The target is a histidine triad domain protein from Amygdalobacter, and the sequence below may be only one domain of it. Histidine triad proteins are a family of nucleotide-binding enzymes named for a conserved histidine motif. The binder is a small three-helix protein of 65 residues.

Target sequence: MQVDDCLFCKMARNEIAVDKVYENDELFVINDIHPKAEVHQLIIFKEHYVNFMDPAISTQAGLQGLQALVNALPVLVEKDNLAKRGFRLVQNNGENAGQSVMHIHFHFLSDPKYRDQL

Starting binder sequence: SEEYERKMVERVLRLSRKFGYSREEMFELLAYAYEQYYGPVDEEDEEEVRELLERLLRKVIEALQ

Modelled complex:
């Protein structure tokens, strides 16, 4: 699905410059402009899927993106020394569940104040 | 709140100094930051919100001069 007005698609195509703290062929990572934790990064797929309910996510291309996500997590953990503290990975599906940009992305969160709050 | 709006201006200003954003790019980032804080903008509030974002954009541009 092609979306010309999508902010994250523009970032993926380098039409709007951002500080990418990590990047591979399938995804890139930026610091959230409005951080809500000591570590708050966005892991953003370069391919446009709305969220996990997008039928295209289950294709080979979508699954390659998910594999790239899994491969990136240890790198992100090491960069911020989070092996002991840990992190949360949050992906919201739908506006009423907190999704603000309709382009699949994952909040990578870590904060010493996090405990058992789910 | 005035504190959050000040932080939005600061963050977009910092990015603009680094990357040289166009007016349109700065506005898009301000609008994104607004929706992250206040939630989706109702149709009836769109003009009022646009006017606020234009004021914040002016502050970023003035600070770049």
């Amino acid at each position: 699905m092609q979306v010309d007005d999508c902010l994250f698609c523009k970032m993926a195509r380098n039409e709007i410059a951002v500080d990418k703290v990590y990047e591979n062929d399938e995804l890139f990572v930026i610091n959230d402009i409005h951080p809500k934790a000591e570590v708050h990064q966005l892991i953003i797929f370069k391919e446009h899927y709305v969220n996990f309910m997008d039928p295209a996510i289950s294709t080979q291309a979508g699954l390659q993106g998910l594999q790239a996500l899994v491969n990136a997590l240890p790198v992100l953990v090491e960069k911020d020394n989070l092996a002991k503290r840990g992190f949360r990975l949050v992906q919201n599906n739908g506006e009423n569940a907190g999704q603000s940009v309709m382009h699949i992305h994952f909040h990578f969160l870590s904060d010493p104040k996090y405990r058992d709050q789910l | 709140s005035e504190e959050y709006e000040r932080k939005m201006v600061e963050r977009v200003l910092r990015l603009s100094r680094k990357f040289g954003y166009s007016r349109e790019e700065m506005f898009e980032l301000l609008a994104y930051a607004y929706e992250q804080y206040y939630g989706p903008v109702d149709e009836e509030d769109e003009e009022e919100v646009r006017e606020l974002l234009e004021r914040l954009l002016r502050k970023v541009i003035e600070a770049l001069q």

The site on the target combines a greasy surface with scattered charges. Helix residues L7, F8, K10 and M11 form one part of it. Loop residues I16, A17, V18 and D19 form another, and I33, H34 and K36 a third, with E95, S100 and V101 nearby. A binder therefore has to cover oily side chains while answering the positive charge of K10 and the negative charge of D19. Every structure and every effect on binding described here comes from computer prediction, not from a laboratory measurement.

Each substitution below is made on the working design, meaning the best design so far, which at the outset is the starting binder.

## F19R

What happens if the aromatic ring at binder position 19, near the end of helix 1, becomes a positively charged side chain? In the working design, F19 lies against target A17, V18 and D19. F19R is predicted to be severely damaging, and the working design stays as it was. The model gives no reliable placement for the changed binder, so no new contacts can be read. A likely reason is that a charged arginine suits the oily A17 and V18 poorly, even with acidic D19 close by.

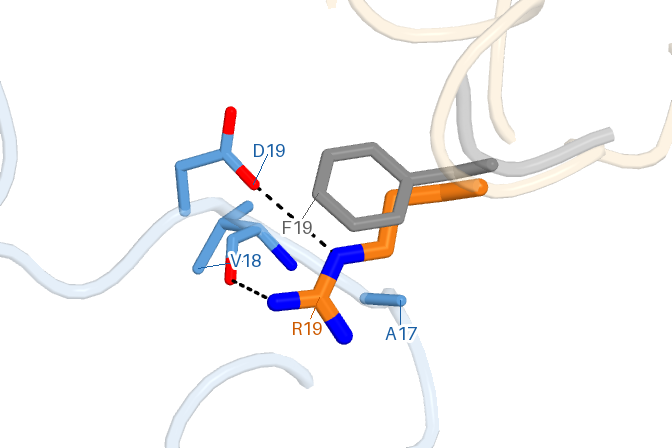
Close-up of F19R, with the old side chain gray, the new one orange, and target residues A17, V18 and D19 blue. These views use one predicted model apiece and draw its polar contacts as dashes; a bond that most other predictions lack is treated as absent in the text.

## Y4D

Does the binder need its tyrosine at position 4, early in helix 1? Y4 packs against target H34, and Y4D swaps that ring for a small acid. Predicted binding is stronger, so Y4D is carried forward. D4 itself has no steady contact with the target. Instead, two helix 2 residues of the binder move in: Q36 now packs on target I33, and Y37 on target H34. Perhaps Y37 makes up for the lost ring, though the contacts do not fully explain the gain.

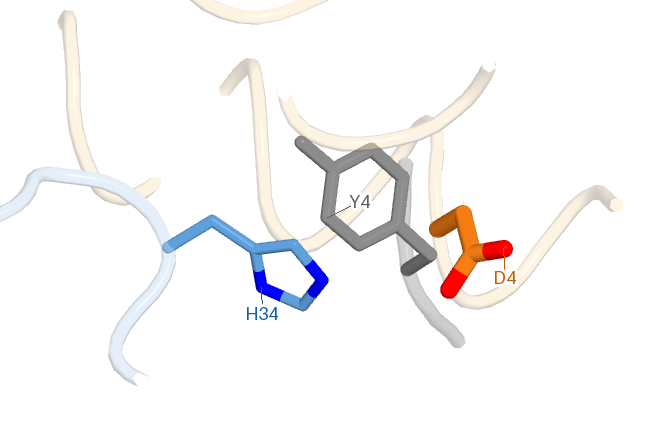
Close-up of Y4D beside target residue H34.

## F19Y

If arginine is a drastic change at position 19, what about simply adding a hydroxyl to the ring? F19Y keeps the aromatic group that touches target A17, V18 and D19. The substitution is predicted to be tolerated, with binding about level, and it is not carried forward. Y19 keeps all three packing contacts and adds hydrogen bonds to the side chain and backbone of target D19, while binder R14 gains a salt bridge with D19. The ring appears to fit here with or without its polar group, but the extra bonds bring no clear predicted benefit.

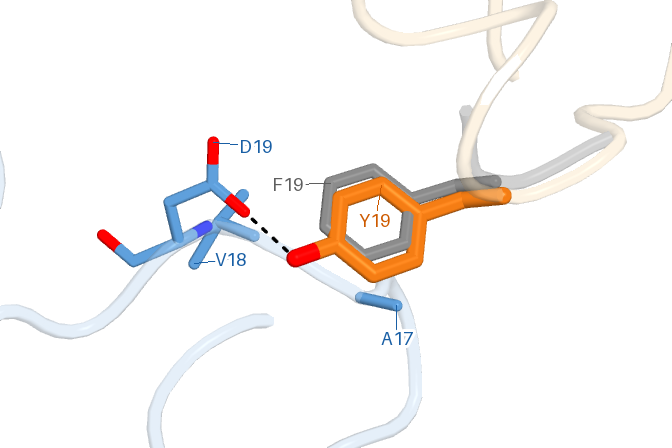
Close-up of F19Y with target residues A17, V18 and D19.

## E28R

Can the charge at binder position 28, in helix 2, be reversed? E28 packs on target L7 and K10 and forms a salt bridge with K10. E28R is predicted to weaken binding greatly, and the working design is kept. No dependable pose emerges, so the fate of the new side chain is unknown. The probable problem is charge: arginine would face a lysine of the same sign where glutamate had an attractive partner.

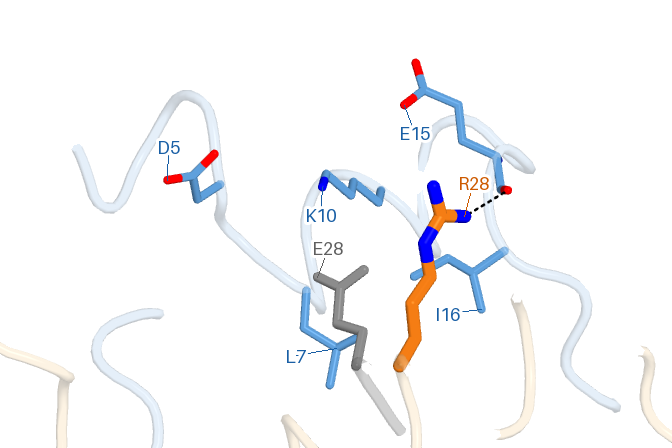
Close-up of E28R with target residues D5, L7, K10, E15 and I16.

## E25L/E28Q/E35L

Would helix 2 do better with fewer acids? Here E25L removes a glutamate that packs on target I16, E28Q neutralizes the partner of target K10, and E35L replaces a residue that only grazes target S100. Together they are predicted to be highly damaging, and none is kept. The model cannot settle on a placement, so there are no new contacts to compare. Losing the charge that pairs with K10 may contribute, but the three substitutions cannot be separated.

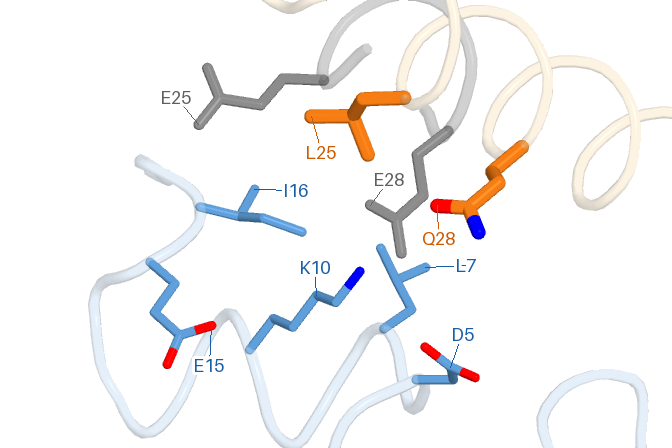
Close-up of E25L and E28Q with target residues D5, L7, K10, E15 and I16.

## L15F/E28Y/E35K

Could a larger ring at position 28 replace the salt bridge with packing? E28Y gives up the charge that meets target K10. It comes with L15F in helix 1, where L15 makes only slight contact with target I33, and with E35K, beside target S100. Predicted binding is much weaker, and the working design does not change. Again the pose is too uncertain to interpret. The missing negative charge opposite K10 is a plausible factor, but not one this combination can prove.

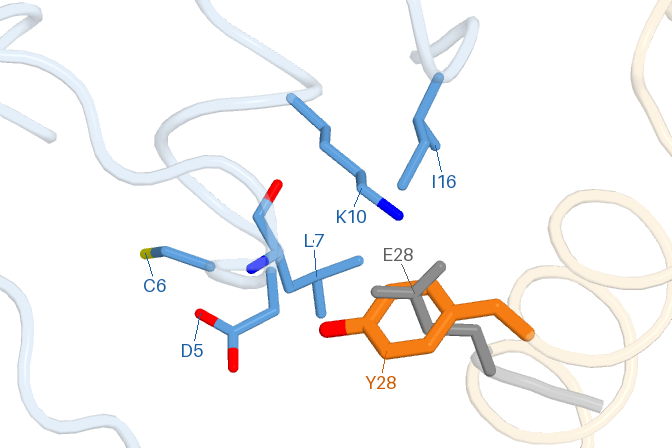
Close-up of E28Y with target residues D5, C6, L7, K10 and I16.

## F19W/E35Y/Y37H

Is a bigger ring at position 19 useful when helix 2 changes too? F19 packs on target A17, V18 and D19, E35 lightly touches S100, and Y37 packs on H34. The combination F19W/E35Y/Y37H is predicted to be damaging and is set aside. W19 keeps the contacts of F19, and Y35 still only grazes S100. H37 packs on and hydrogen-bonds to target H34, and its backbone bonds to K36. Elsewhere, however, binder E28 no longer packs on target K10, nor Q36 on I33. Those losses may outweigh the gains, with no single substitution to blame.

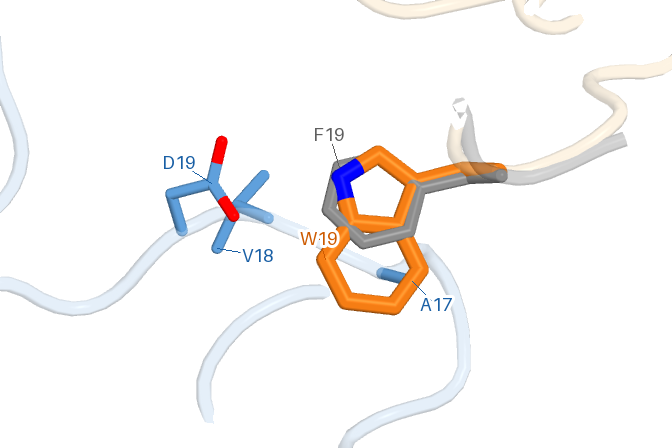
Close-up of F19W with target residues A17, V18 and D19.

## R11W

What does binder position 11, in the middle of helix 1, prefer opposite target I33? R11 packs on I33 and its side chain hydrogen-bonds to the I33 backbone. R11W gives up that bond for a large aromatic surface. It is predicted to be highly advantageous, and it joins Y4D in the working design. W11 packs on I33, and binder Y37 now does so as well, while binder Y32 lets go of it. The likely reason is that a broad, mostly nonpolar ring suits the oily isoleucine better than a charged chain does.

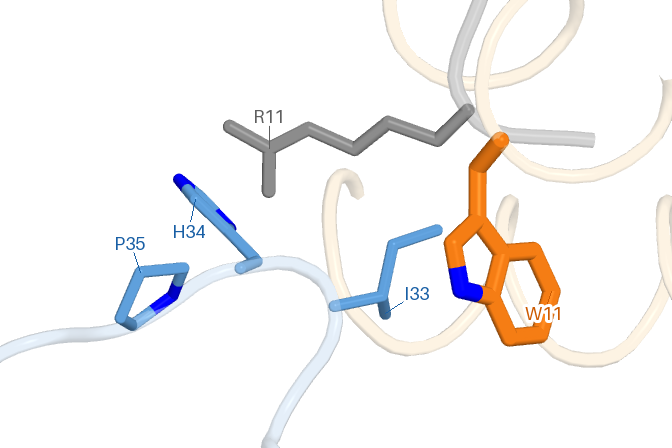
Close-up of R11W with target residues I33, H34 and P35.

## Y38M

Does every tyrosine in helix 2 matter? Y38 has no steady contact with the target, and Y38M makes it a flexible, nonpolar side chain. The change is predicted to be tolerated, leaving binding about the same, and Y38 stays. M38 does not reach the target either. Neighboring Y37 gains a side-chain hydrogen bond to the backbone of target I33, with no clear effect on the prediction. A position without target contacts would be expected to have this freedom.

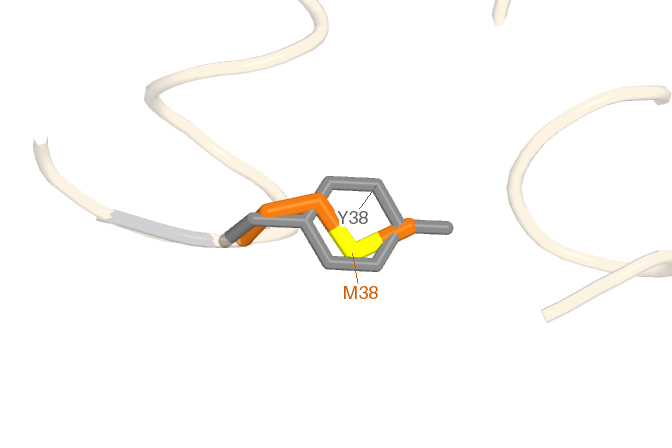
Close-up of Y38M, where no target residue is near enough to be drawn.

## F19Y/K59R/A63G

What if tyrosine returns to position 19 now that W11 is in place, along with two changes in helix 3? F19 packs on target A17, V18 and D19, whereas K59 and A63 have no steady target contact. F19Y/K59R/A63G is predicted to strengthen binding, and all three substitutions are carried forward. Y19 keeps the packing and hydrogen-bonds to the side chain of target D19. R59 and G63 remain out of contact, and binder K18 stops packing on D19. The new bond may help, but F19Y alone made little difference earlier, so the gain cannot be assigned to it.

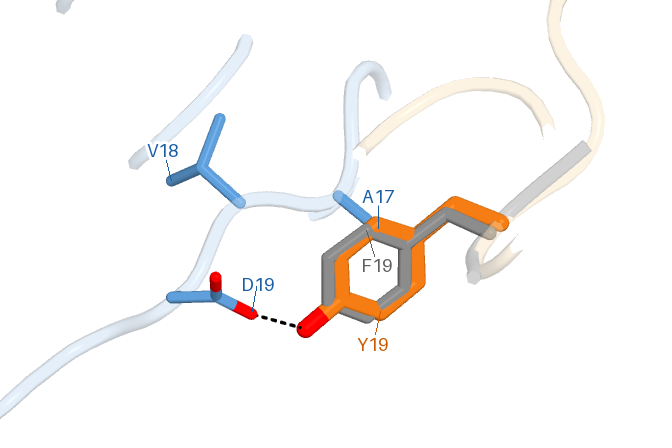
Close-up of F19Y with target residues A17, V18 and D19.

## Y21F

How much does one hydroxyl matter in the loop after helix 1? Y21 packs on target I16, and its side chain hydrogen-bonds to the backbone of target A17. Y21F keeps the ring and removes the hydroxyl. Predicted binding is weaker, so Y21 remains. F21 still packs on I16, and binder L15 picks up a contact with target V18, but the bond to A17 is gone. Because this is the only substitution, the lost hydrogen bond is the likeliest cause.

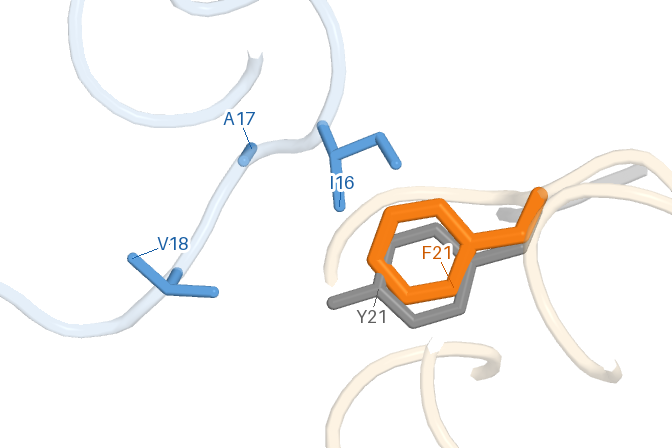
Close-up of Y21F with target residues I16, A17 and V18.

## R14S/E51A/L52V

Is the salt bridge from binder R14 to target D19 essential? R14S removes it, while E51A and L52V alter helix 3 residues that have no steady target contact. The set is predicted to be tolerated, with no real change in binding, and the working design stays as it is. None of the three new side chains holds on to the target. One possible reading is that D19 is already well served, since K18 and Y19 also engage it in the working design.

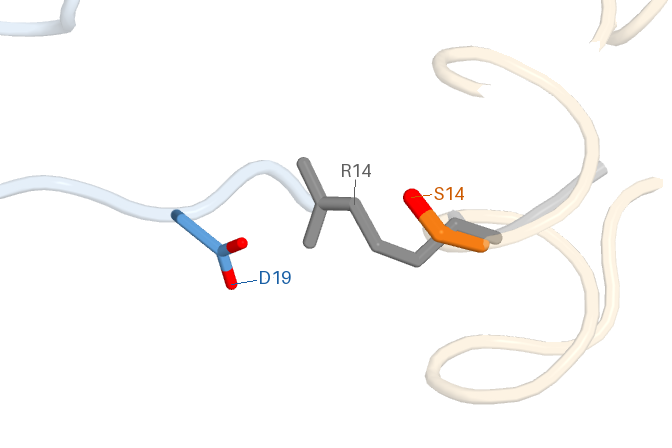
Close-up of R14S with target residue D19.

## E10Q

Does the negative charge at binder position 10, in helix 1, play a part? E10 has no steady contact with the target, and E10Q removes its charge while nearly keeping its size. Predicted binding hardly moves, and E10 is retained. Q10 makes no steady contact either, which fits a side chain that lies away from the interface.

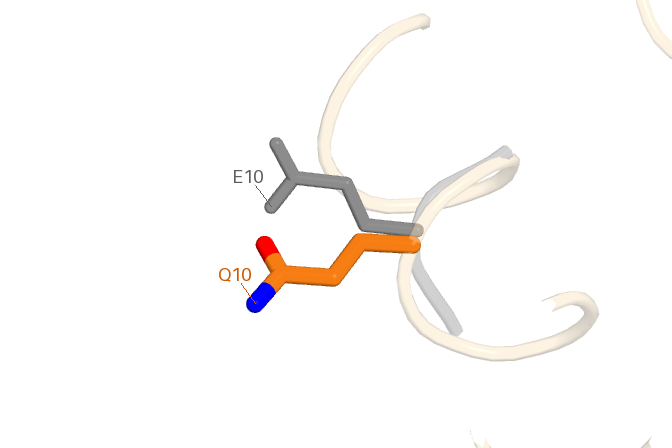
Close-up of E10Q, with no target residue close enough to be drawn.

## K18D/Y19M/Y32S

What if three contacting residues change at once? K18 forms a salt bridge with target D19. Y19 packs on A17, V18 and D19 and hydrogen-bonds to D19, and Y32 in helix 2 packs on L7, F8 and V101. K18D/Y19M/Y32S is predicted to be extremely damaging, and nothing is carried forward. No trustworthy pose is available. Placing an acid near acidic D19 and removing two aromatic rings are both plausible causes, but their shares cannot be told apart.

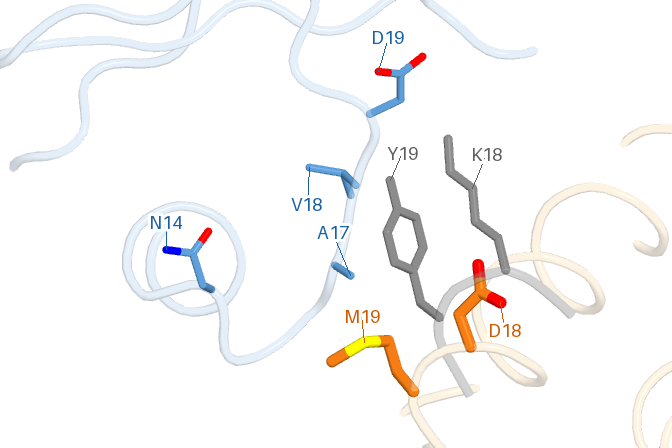
Close-up of K18D and Y19M with target residues N14, A17, V18 and D19.

## E62R

Can a charge be reversed in helix 3 without consequence? E62 has no steady target contact, and E62R turns its negative charge positive. The substitution is predicted to be tolerated, with binding essentially level, and E62 stays. R62 finds no steady partner on the target. Charge reversal seems to matter little here, in contrast to position 28, which sits against K10.

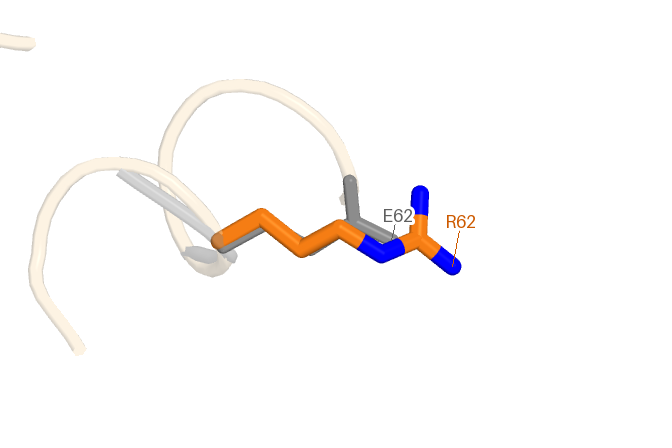
Close-up of E62R, where no target residue is close enough to be drawn.

## Y21I/A33Y/Y37G

Can the aromatic groups be rearranged around target I33? Y21I removes a ring that packs on I16 and a side-chain bond to the A17 backbone. A33Y adds a ring where alanine barely meets I33, and Y37G deletes one that packs on I33 and H34. Predicted binding is far weaker, and the working design is unchanged. The model offers no confident placement. Lost packing and a lost hydrogen bond could both contribute, as could the bulk of Y33, but the combination hides which matters most.

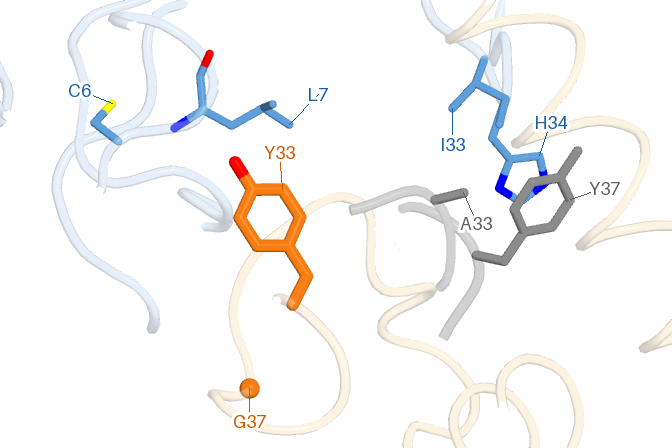
Close-up of A33Y and Y37G, with the variant laid onto the earlier design's pose, near target residues C6, L7, I33 and H34.

## L52V

What does a slightly smaller side chain do at binder position 52 when tried alone? L52 in helix 3 has no steady target contact, and L52V trims it while keeping it nonpolar. The effect on predicted binding is negligible, and L52 is kept. V52 makes no steady contact, so a small change away from the target appears to be absorbed easily.

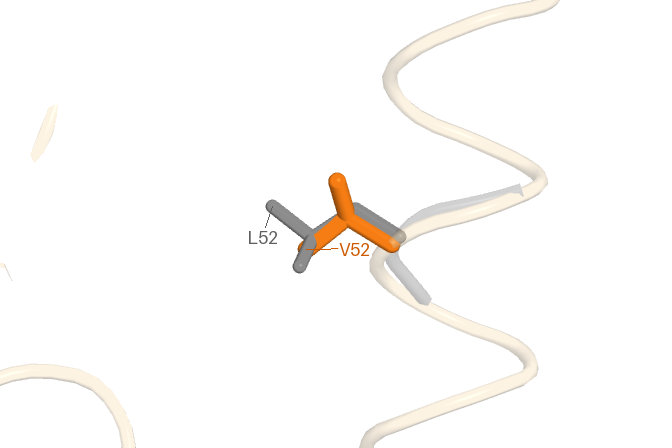
Close-up of L52V, with no target residue close enough to be drawn.

## What this target wants

The best design overall carries Y4D, R11W, F19Y, K59R and A63G, and its predicted binding is far stronger than that of the starting binder.

Best binder sequence: SEEDERKMVEWVLRLSRKYGYSREEMFELLAYAYEQYYGPVDEEDEEEVRELLERLLRRVIEGLQ

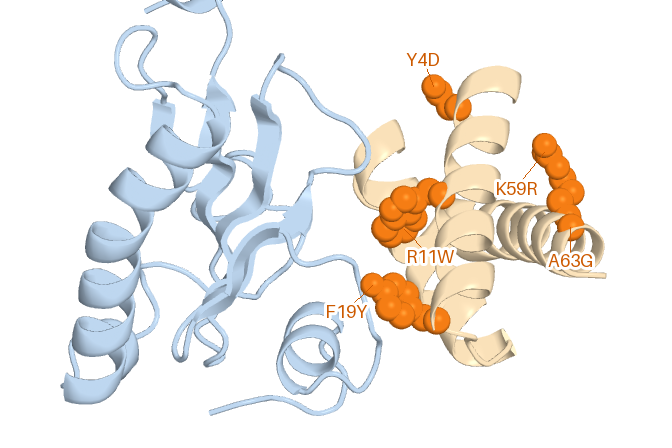
The whole complex, with the target pale blue, the binder pale orange, and the side chains that differ from the start shown as orange spheres.

The predictions favor a binder that covers the oily patches with aromatic rings and matches the charges between them. Opposite target I33, the clearest preference is for tryptophan at position 11 over arginine. Y37 also packs there and on H34, but it was changed only in combinations, so its own importance is less certain. The same holds for Y32, which covers L7, F8 and V101.

Against A17, V18 and D19, position 19 favors phenylalanine or tyrosine. Arginine is strongly disfavored, while tryptophan and methionine appeared only in losing combinations. At position 21, tyrosine is favored because it can both pack on I16 and bond to the A17 backbone.

Near K10, position 28 should stay glutamate: arginine alone is predicted to be very damaging, and glutamine and tyrosine fared badly in company. Near D19, a positive residue at 18 makes sense, though its reversal was never tested alone, and R14 looks dispensable. E25, L29, Q36 and P40 also touch the target, but no substitution isolates their value.

Positions 10, 38, 52 and 62, which lack steady target contacts, look free to vary within the changes tried. The main things to avoid are a positive charge facing K10, a charged side chain against A17 and V18, and the loss of Y21's hydroxyl.